Mutations in an antibody Fv modelled against YhbS

The target was YhbS, a predicted N-acetyltransferase from Halobacteriales, and the sequence used may represent a single domain of the protein.

Target sequence: MTVRPATPDEHLSVMRIVNAAMLETDASEVKERIEEETVLVAEEENRILGTAVLDPRDSGTHIDAIAVLRARRGQGIGRELVETARERLGRLTAEFDPKVRPFYESLGFDIESVEDREERLLGTLEREH

Starting Fv: VH: EVQLQQSGPVLVKPGASVKISCKASGYEFGLMQIHWVRQSNGKSLEWIGRIVDAWDSISYKHNFKDKASLTVDKSSSTAYMELHSLTSEDSAVYYCARQKLDYWGQGTTLTVSS VL: QAVVTQESALTTSPGETVTLTCRSSTGAVTRDNLANWVQEKPDHLFTGLIAGNINRFPGVPARFSGSLIGDKAALTITGAQTEDEAIYFCALYRFRYAVFGGGTKLTVL

Structure prediction before any mutation:
Amino acid sequence: MTVRPATPDEHLSVMRIVNAAMLETDASEVKERIEEETVLVAEEENRILGTAVLDPRDSGTHIDAIAVLRARRGQGIGRELVETARERLGRLTAEFDPKVRPFYESLGFDIESVEDREERLLGTLEREH
Amino acid sequence: EVQLQQSGPVLVKPGASVKISCKASGYEFGLMQIHWVRQSNGKSLEWIGRIVDAWDSISYKHNFKDKASLTVDKSSSTAYMELHSLTSEDSAVYYCARQKLDYWGQGTTLTVSS
Amino acid sequence: QAVVTQESALTTSPGETVTLTCRSSTGAVTRDNLANWVQEKPDHLFTGLIAGNINRFPGVPARFSGSLIGDKAALTITGAQTEDEAIYFCALYRFRYAVFGGGTKLTVL
């Protein structure tokens, strides 16, 4: 399994995974981010198994979306996406619903409540070392 | 604040090579592209290429493929462009710009004169 | 190979609405092209205005808007101000390659 930036010809494959995960993501926005190399894919045997849509920010990289093929969930693909992003990009952030907290906790994110928003959590994962 | 600080002006003879630096500060260097652009006295901008540090990914405009070499020093958050086999036609102001062209360096004037 | 064409010069007055355009020699500018708009003020001061055809950068005045109109990318200044006198470049970015237009000199009298 290899984690790498998506290429422009992979736009439809990325959108299939994102749409199947019921994520709210505009197709032309994803095309733009693929062009900018801010979309990661996890690939095995020329098949895309998962994707992470990233937003570079001045203080680090935010994970806007992360999705894995339903049939391949629970096999460490999401972990590989995040760990590769951390290794290459350093500090990561994510905002998410409490129901996905265990995923981010297992990766070592420091998690806190978003002020006055009970349904949202903010996770931070510092640069390795 | 985000800054791109370029190396100073350069005067060289035809046939020489030059290396222009672009030091980034105020943001996390690595995921964001650094673009290189030149402006000739006719006010036109020419895109030369771009580099993404995180993935060692480089693209060049076709006519600059053998003229320019883009590199990055990750430890100093500095992008470099080396220009080869310079001629008077390469005299211009050279800029680095961040992804989406939001922040630009101050420019580096290159004069190639015999 | 692509040539990106902009108006060479436009003149407007304070308070007027002006639209600058950006076209490609290879066909219509669509949502698959990423038009970026950049302002050059005196002494080579370059500032990004718009990315991805429509997305205004933080701090850019709301009078600047980006759009696709017909076959072209467009930058519209609604209620131009004297400080908007500058040169405006578009760049079309696709397949990790960019091409700049020739720039439009906007005069505000």
């Amino acid at each position: 399994m290899t984690v790498r930036p998506a290429t422009p010809d992979e736009h439809l494959s990325v959108m299939r995974i994102v749409n199947a995960a019921m994520l709210e993501t505009d197709a032309s926005e994803v095309k733009e981010r693929i062009e900018e190399e801010t979309v990661l894919v996890a690939e095995e045997e020329n098949r895309i198994l998962g994707t992470a849509v990233l937003d570079p920010r001045d203080s680090g990289t935010h994970i806007d979306a992360i999705a894995v093929l339903r049939a391949r969930r629970g096999q460490g693909i999401g972990r590989e996406l995040v760990e590769t992003a951390r290794e290459r990009l350093g500090r990561l952030t994510a905002e998410f619903d409490p129901k996905v907290r265990p995923f981010y906790e297992s990766l070592g994110f420091d998690i806190e409540s978003v002020e006055d928003r009970e349904e949202r959590l903010l996770g931070t994962l510092e640069r390795e070392h | 604040e985000v800054q791109l600080q370029q190396s100073g002006p350069v005067l060289v003879k035809p046939g020489a090579s030059v290396k222009i630096s672009c030091k980034a500060s105020g943001y996390e260097f690595g995921l964001m592209q650094i673009h290189w652009v030149r402006q000739s006295n006719g006010k036109s901008l020419e895109w030369i290429g771009r580099i993404v540090d995180a993935w060692d990914s480089i693209s060049y405009k076709h006519n600059f493929k053998d003229k320019a070499s883009l590199t990055v020093d990750k430890s100093s958050s500095t992008a470099y462009m080396e220009l080869h086999s310079l001629t008077s036609e390469d005299s211009a102001v050279y800029y680095c710009a961040r992804q989406k062209l939001d922040y630009w360096g101050q420019g580096t004037t290159l004069t190639v004169s015999s | 190979q692509a040539v990106v064409t902009q108006e060479s010069a436009l003149t407007t007055s304070p308070g007027e609405t002006v639209t600058l355009t950006c076209r490609s020699s290879t066909g219509a500018v669509t949502r698959d092209n990423l038009a970026n708009w950049v302002q050059e003020k005196p002494d080579h001061l370059f500032t990004g205005l718009i990315a991805g055809n429509i997305n205004r950068f933080p701090g850019v005045p709301a009078r600047f808007s980006g759009s696709l109109i017909g076959d072209k990318a467009a930058l519209t200044i609604t209620g131009a101000q004297t400080e908007d006198e500058a040169i405006y470049f578009c760049a079309l970015y696709r397949f990790r390659y960019a091409v700049f237009g020739g720039g439009t000199k906007l005069t505000v009298l």

The site centred on an acidic helix and the loop following it, which carried target E32, E35, E36 and E37. It extended over strand residues P5, L40 and P56, helical R88 and L89, and a loop bearing D58. Binder residues are marked HC (heavy chain) or LC (light chain) and numbered sequentially along each chain, not by an antibody convention. Unmarked residues belong to the target.

All structures and effects on binding described here came from computation, not experiment. Each step was compared with the parent sequence, meaning the best design up to that point.

Step 1. LC F95→Y, in CDR-L3, looked like an improvement in predicted binding. The phenylalanine had hydrogen-bonded to E35 through its backbone. Tyrosine kept that bond and also lay against P8, E35 and E37, while LC L34 reached E36. The broader ring contact plausibly outweighed losses elsewhere, including a salt bridge from HC K100 to E32, although no hydrogen bond was seen for the new hydroxyl. The mutation was carried forward.

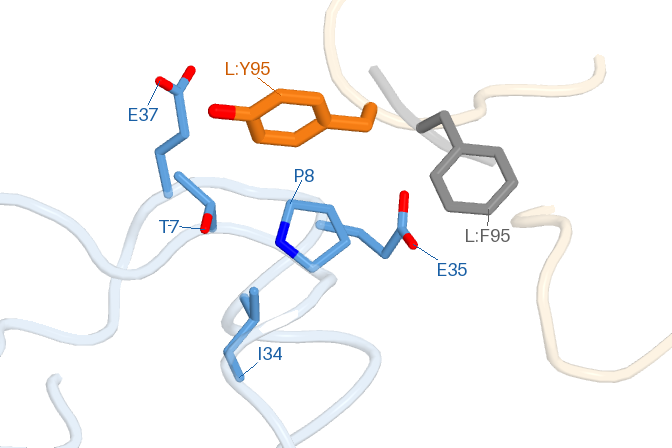
LC F95→Y near target T7, P8, I34, E35 and E37, with the old side chain in gray, the new one in orange and target residues in blue. Each close-up shows one of several predicted models, with close polar atoms joined by dashes; the text follows the consensus of the predictions, so the two can differ.

Step 2. With HC Y27→N in CDR-H1 and HC V52→P in CDR-H2, the complex was predicted to be looser than with the parent sequence. Asparagine still rested against D58, and proline, like valine, only grazed E37. Elsewhere, HC M32 lost contact with R57, and LC Y95 and LC R96 stopped packing against E37. Either the missing ring or proline's backbone constraint could have disturbed the fit. Neither mutation was kept.

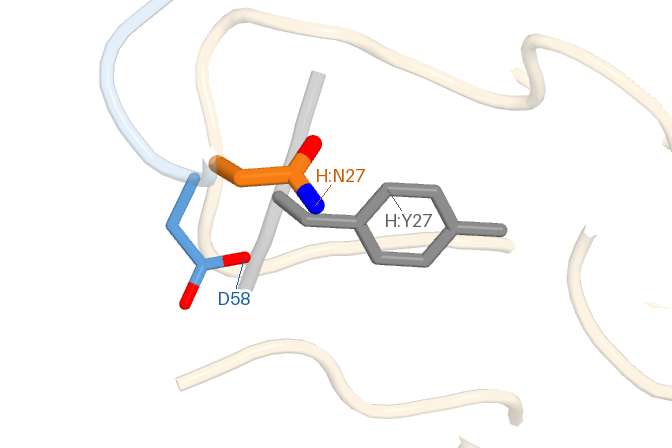
HC Y27→N beside target D58.

Step 3. In the model, HC Q99→H in CDR-H3 appeared to leave the Fv better at binding the target. Glutamine had only brushed E36 in the parent sequence, whereas histidine packed against it. HC L31 also gained contact with L54, although HC E28 lost its backbone hydrogen bond to D58. A flat, polar ring may have suited the glutamate better than a flexible amide. The mutation joined the parent sequence.

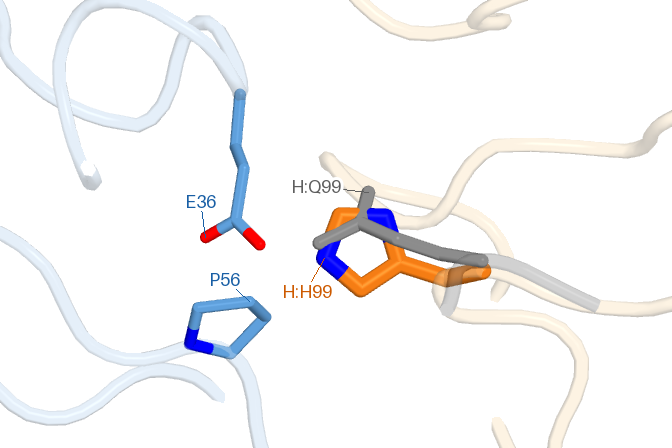
HC Q99→H with target E36 and P56.

Step 4. According to the structural model, HC R50→Y in CDR-H2 together with LC D32→H in CDR-L1 left binding essentially unaffected. The HC 50 salt bridge to E37 became a hydrogen bond, and the LC 32 salt bridge to K31 became a packing contact. New contacts, including a hydrogen bond from HC W55 to the V3 backbone, may have compensated. The two charge pairs thus seemed replaceable, at least together, but the mutations were not adopted.

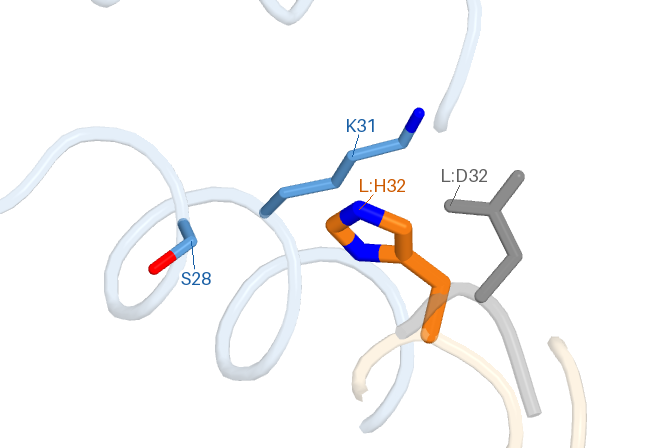
LC D32→H with target S28 and K31.

Step 5. With LC R31→K in CDR-L1, the Fv was expected to grip the target about as well as before. Arginine had been only marginally in contact with S28, and lysine made no persistent contact. A conservative exchange at the rim probably had little to disturb, and the parent sequence was retained.

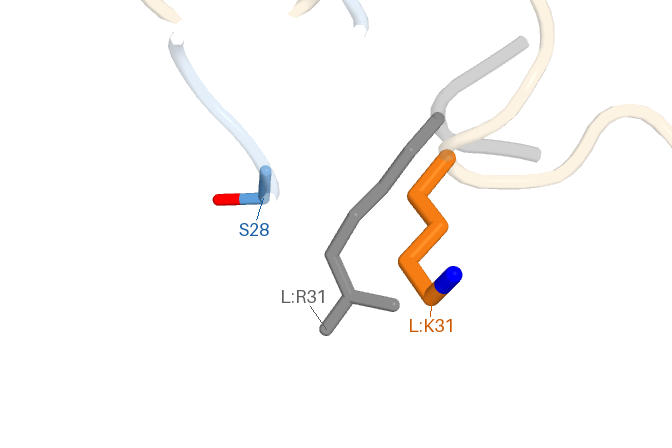
LC R31→K near target S28.

Step 6. The HC K100→E mutant, altered in CDR-H3, looked equivalent to the parent sequence in predicted binding. Lysine had packed against E36 and formed a salt bridge with it. Glutamate preserved the packing but put a negative charge beside that carboxylate. Tolerance of this reversal suggested that the salt bridge contributed little, perhaps because water screened the charges. The mutation was not kept.

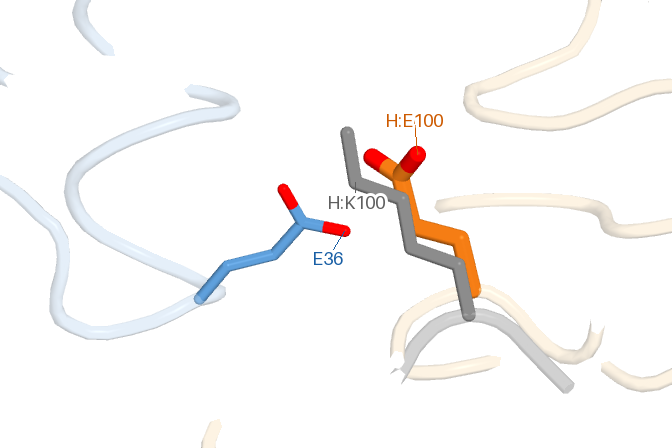
HC K100→E beside target E36.

Step 7. The complex bearing HC G26→H, in CDR-H1, was predicted to be no different in strength from that of the parent sequence. Both residues had only a glancing contact with D58, so the added ring apparently found nothing to engage. HC W55 gained a hydrogen bond to the E37 backbone without evident benefit, and glycine stayed.

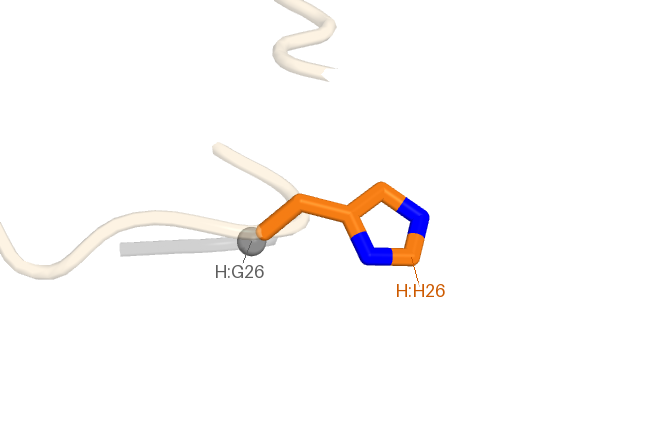
HC G26→H, with no target residue near enough to be drawn.

Step 8. In the model, LC Y93→E in CDR-L3 appeared to make the Fv worse at binding. Tyrosine had lightly touched E35 and E36, while glutamate held no stable contact. So small a contact change hardly explained the result. Repulsion from the acidic helix, or loss of a ring supporting the CDR, was a possible cause. The mutation was discarded.

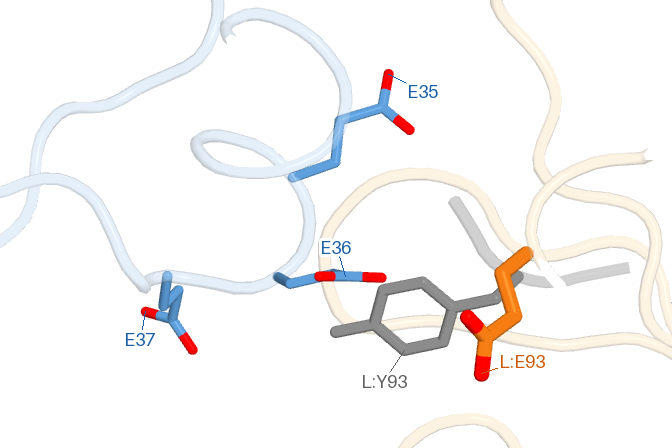
LC Y93→E near target E35, E36 and E37.

Step 9. According to the structural model, HC Y27→S decreased binding. Tyrosine had lain against D58, which the short serine scarcely reached. Here the position was tested alone, and the result agreed with step 2. Because asparagine had maintained the D58 contact in that weaker design, the ring may also have helped to shape CDR-H1. Tyrosine was retained.

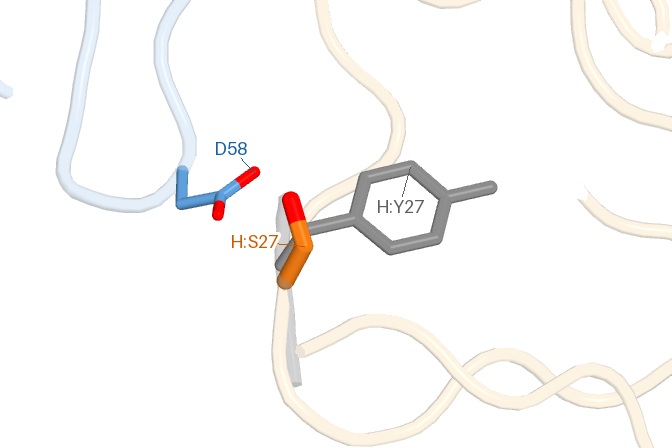
HC Y27→S beside target D58.

Step 10. With HC H99→N and the CDR-L2 mutation LC G52→H, the Fv was expected to grip the target less well. Asparagine replaced histidine's packing on E36 with a hydrogen bond. LC H52 packed against and hydrogen-bonded to both E32 and E36, where glycine had only skimmed E32. However, the HC K100 salt bridge to E36 and the HC M32 contact with R57 disappeared. The new bonds may not have repaid the loss of the HC 99 ring or crowding near the helix. Both mutations were dropped.

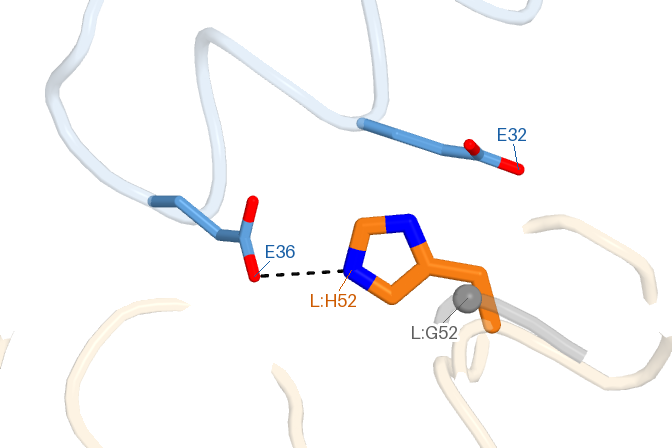
LC G52→H with target E32 and E36.

Step 11. HC W55→F in CDR-H2, combined with HC K100→R, looked like an advance in predicted binding. Phenylalanine kept tryptophan's contacts with P5, L40, T84 and R88 and added R4, although HC A54 lost its hydrogen bond to R88. Arginine preserved the packing and salt bridge with E36, while approaching the like-charged R33. The smaller ring may have seated better on this partly nonpolar patch, but neither mutation was tested alone. Both were carried forward.

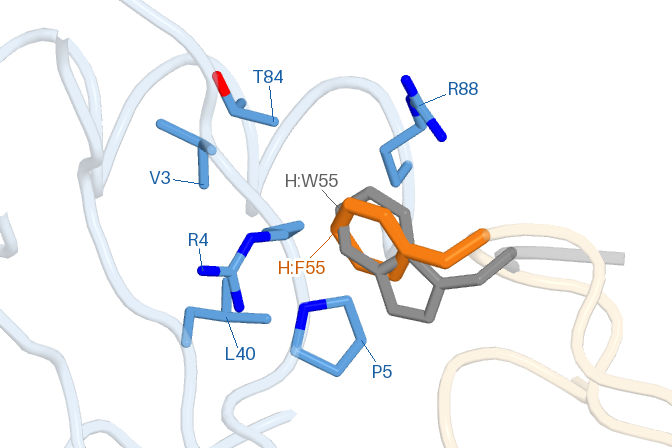
HC W55→F among target V3, R4, P5, L40, T84 and R88.

Step 12. With the reversion LC Y95→F, the complex was predicted to be about as tight as with the parent sequence. Phenylalanine now matched tyrosine's packing on P8, E35 and E37, kept the backbone bond to E35, and also reached T7. In this background the hydroxyl seemed dispensable, suggesting that the gain in step 1 reflected how the ring was seated. Tyrosine remained in place.

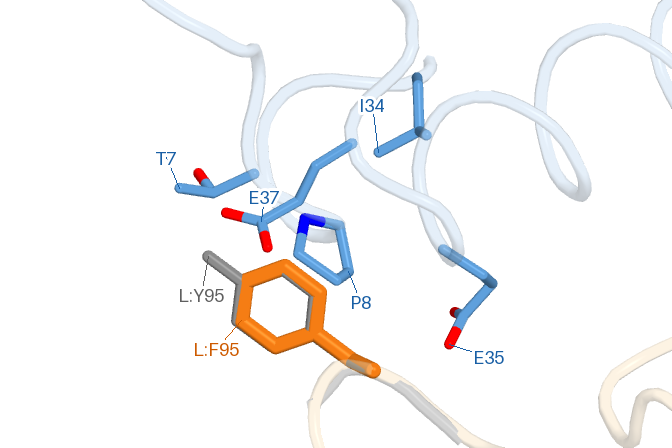
LC Y95→F with target T7, P8, I34, E35 and E37.

Step 13. In the model, HC S57→N in CDR-H2 plus LC Y95→N appeared to leave the Fv far worse at binding. Serine's hydrogen bond to E37 gave way to faint contacts with P5 and E37. LC N95 kept the backbone bond to E35 but none of the ring's packing. The framework residue HC K74 also lost its hydrogen bond to the R88 backbone. Both mutations removed interactions with E37, so the penalty could not be assigned to either, and neither was kept.

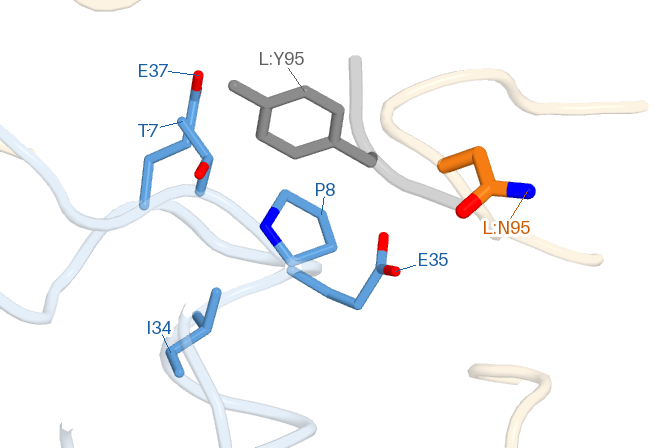
LC Y95→N with target T7, P8, I34, E35 and E37.

Step 14. According to the structural model, HC E28→F in CDR-H1 had no appreciable effect on binding. The salt bridge to R127 was exchanged for packing against S59, G60 and R91 and a backbone hydrogen bond to D58. The two arrangements were apparently of similar value, and glutamate was retained.

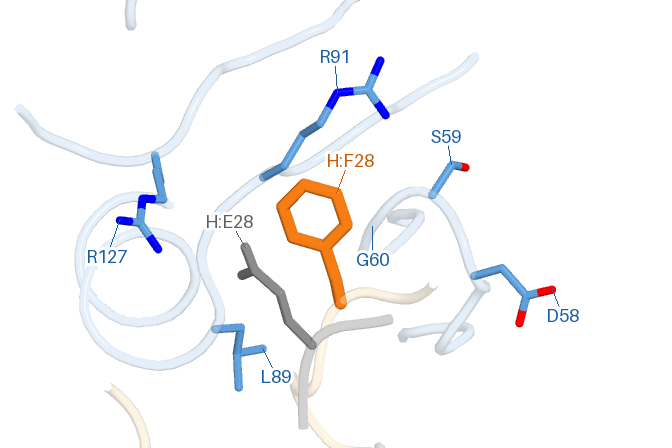
HC E28→F with target D58, S59, G60, L89, R91 and R127.

Step 15. With HC G30→I in CDR-H1 and HC F55→Y, the Fv was expected to grip the target far less well. Glycine had grazed L89, and isoleucine made only slight contact with R88 and R127. Tyrosine stayed on P5 and L40 but lost R4, T84 and R88, while HC L31 left L54 and HC K74 lost its bond to R88. The hydroxyl may have displaced the ring, or the branched isoleucine may have distorted CDR-H1. Both mutations were discarded.

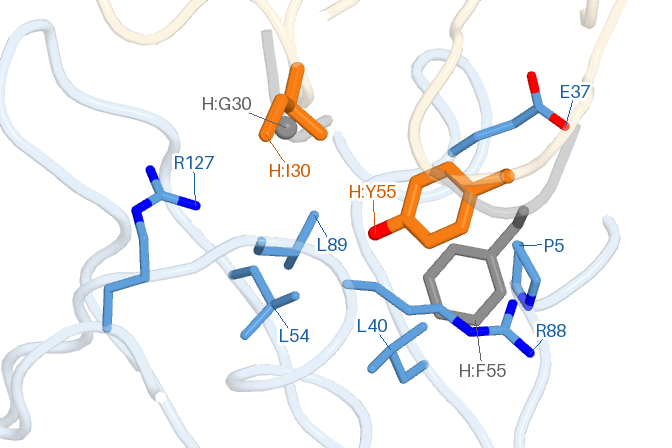
HC F55→Y and HC G30→I with target P5, E37, L40, L54, R88, L89 and R127.

The best design overall came from step 11 and carried LC F95→Y, HC Q99→H, HC W55→F and HC K100→R. Its predicted binding was far better than that of the starting Fv, and its interface was modelled with confidence.

Final Fv: VH: EVQLQQSGPVLVKPGASVKISCKASGYEFGLMQIHWVRQSNGKSLEWIGRIVDAFDSISYKHNFKDKASLTVDKSSSTAYMELHSLTSEDSAVYYCARHRLDYWGQGTTLTVSS VL: QAVVTQESALTTSPGETVTLTCRSSTGAVTRDNLANWVQEKPDHLFTGLIAGNINRFPGVPARFSGSLIGDKAALTITGAQTEDEAIYFCALYRYRYAVFGGGTKLTVL

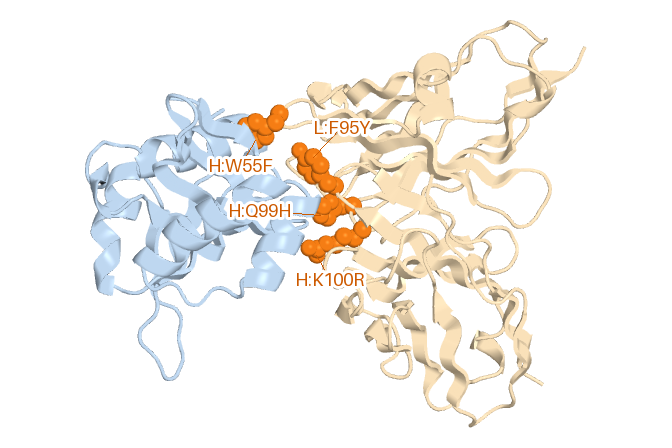
The final complex, with the target in pale blue, the Fv in pale orange and side chains that differ from the start as orange spheres.

Overall, the predictions favored well-seated rings on this largely charged site: tyrosine or phenylalanine at LC 95 against P8, E35 and E37, histidine at HC 99 against E36, and tyrosine at HC 27 and LC 93. The best design also placed phenylalanine at HC 55 on the patch around P5, L40 and R88, and a hydrogen-bonding HC S57 at E37. HC L31, HC M32, HC R98 and LC R96 supplied further nonpolar contacts and salt bridges but were never varied. Individual charge pairs seemed less important, since those at HC 28, HC 50, HC 100 and LC 32 could be exchanged with little predicted effect. The predictions disfavored a small polar residue at HC 27 and glutamate at LC 93. On the evidence of paired mutations only, they also argued against asparagine at HC 57, HC 99 or LC 95, proline at HC 52, tyrosine at HC 55, and bulky replacements for the glycines at HC 30 and LC 52.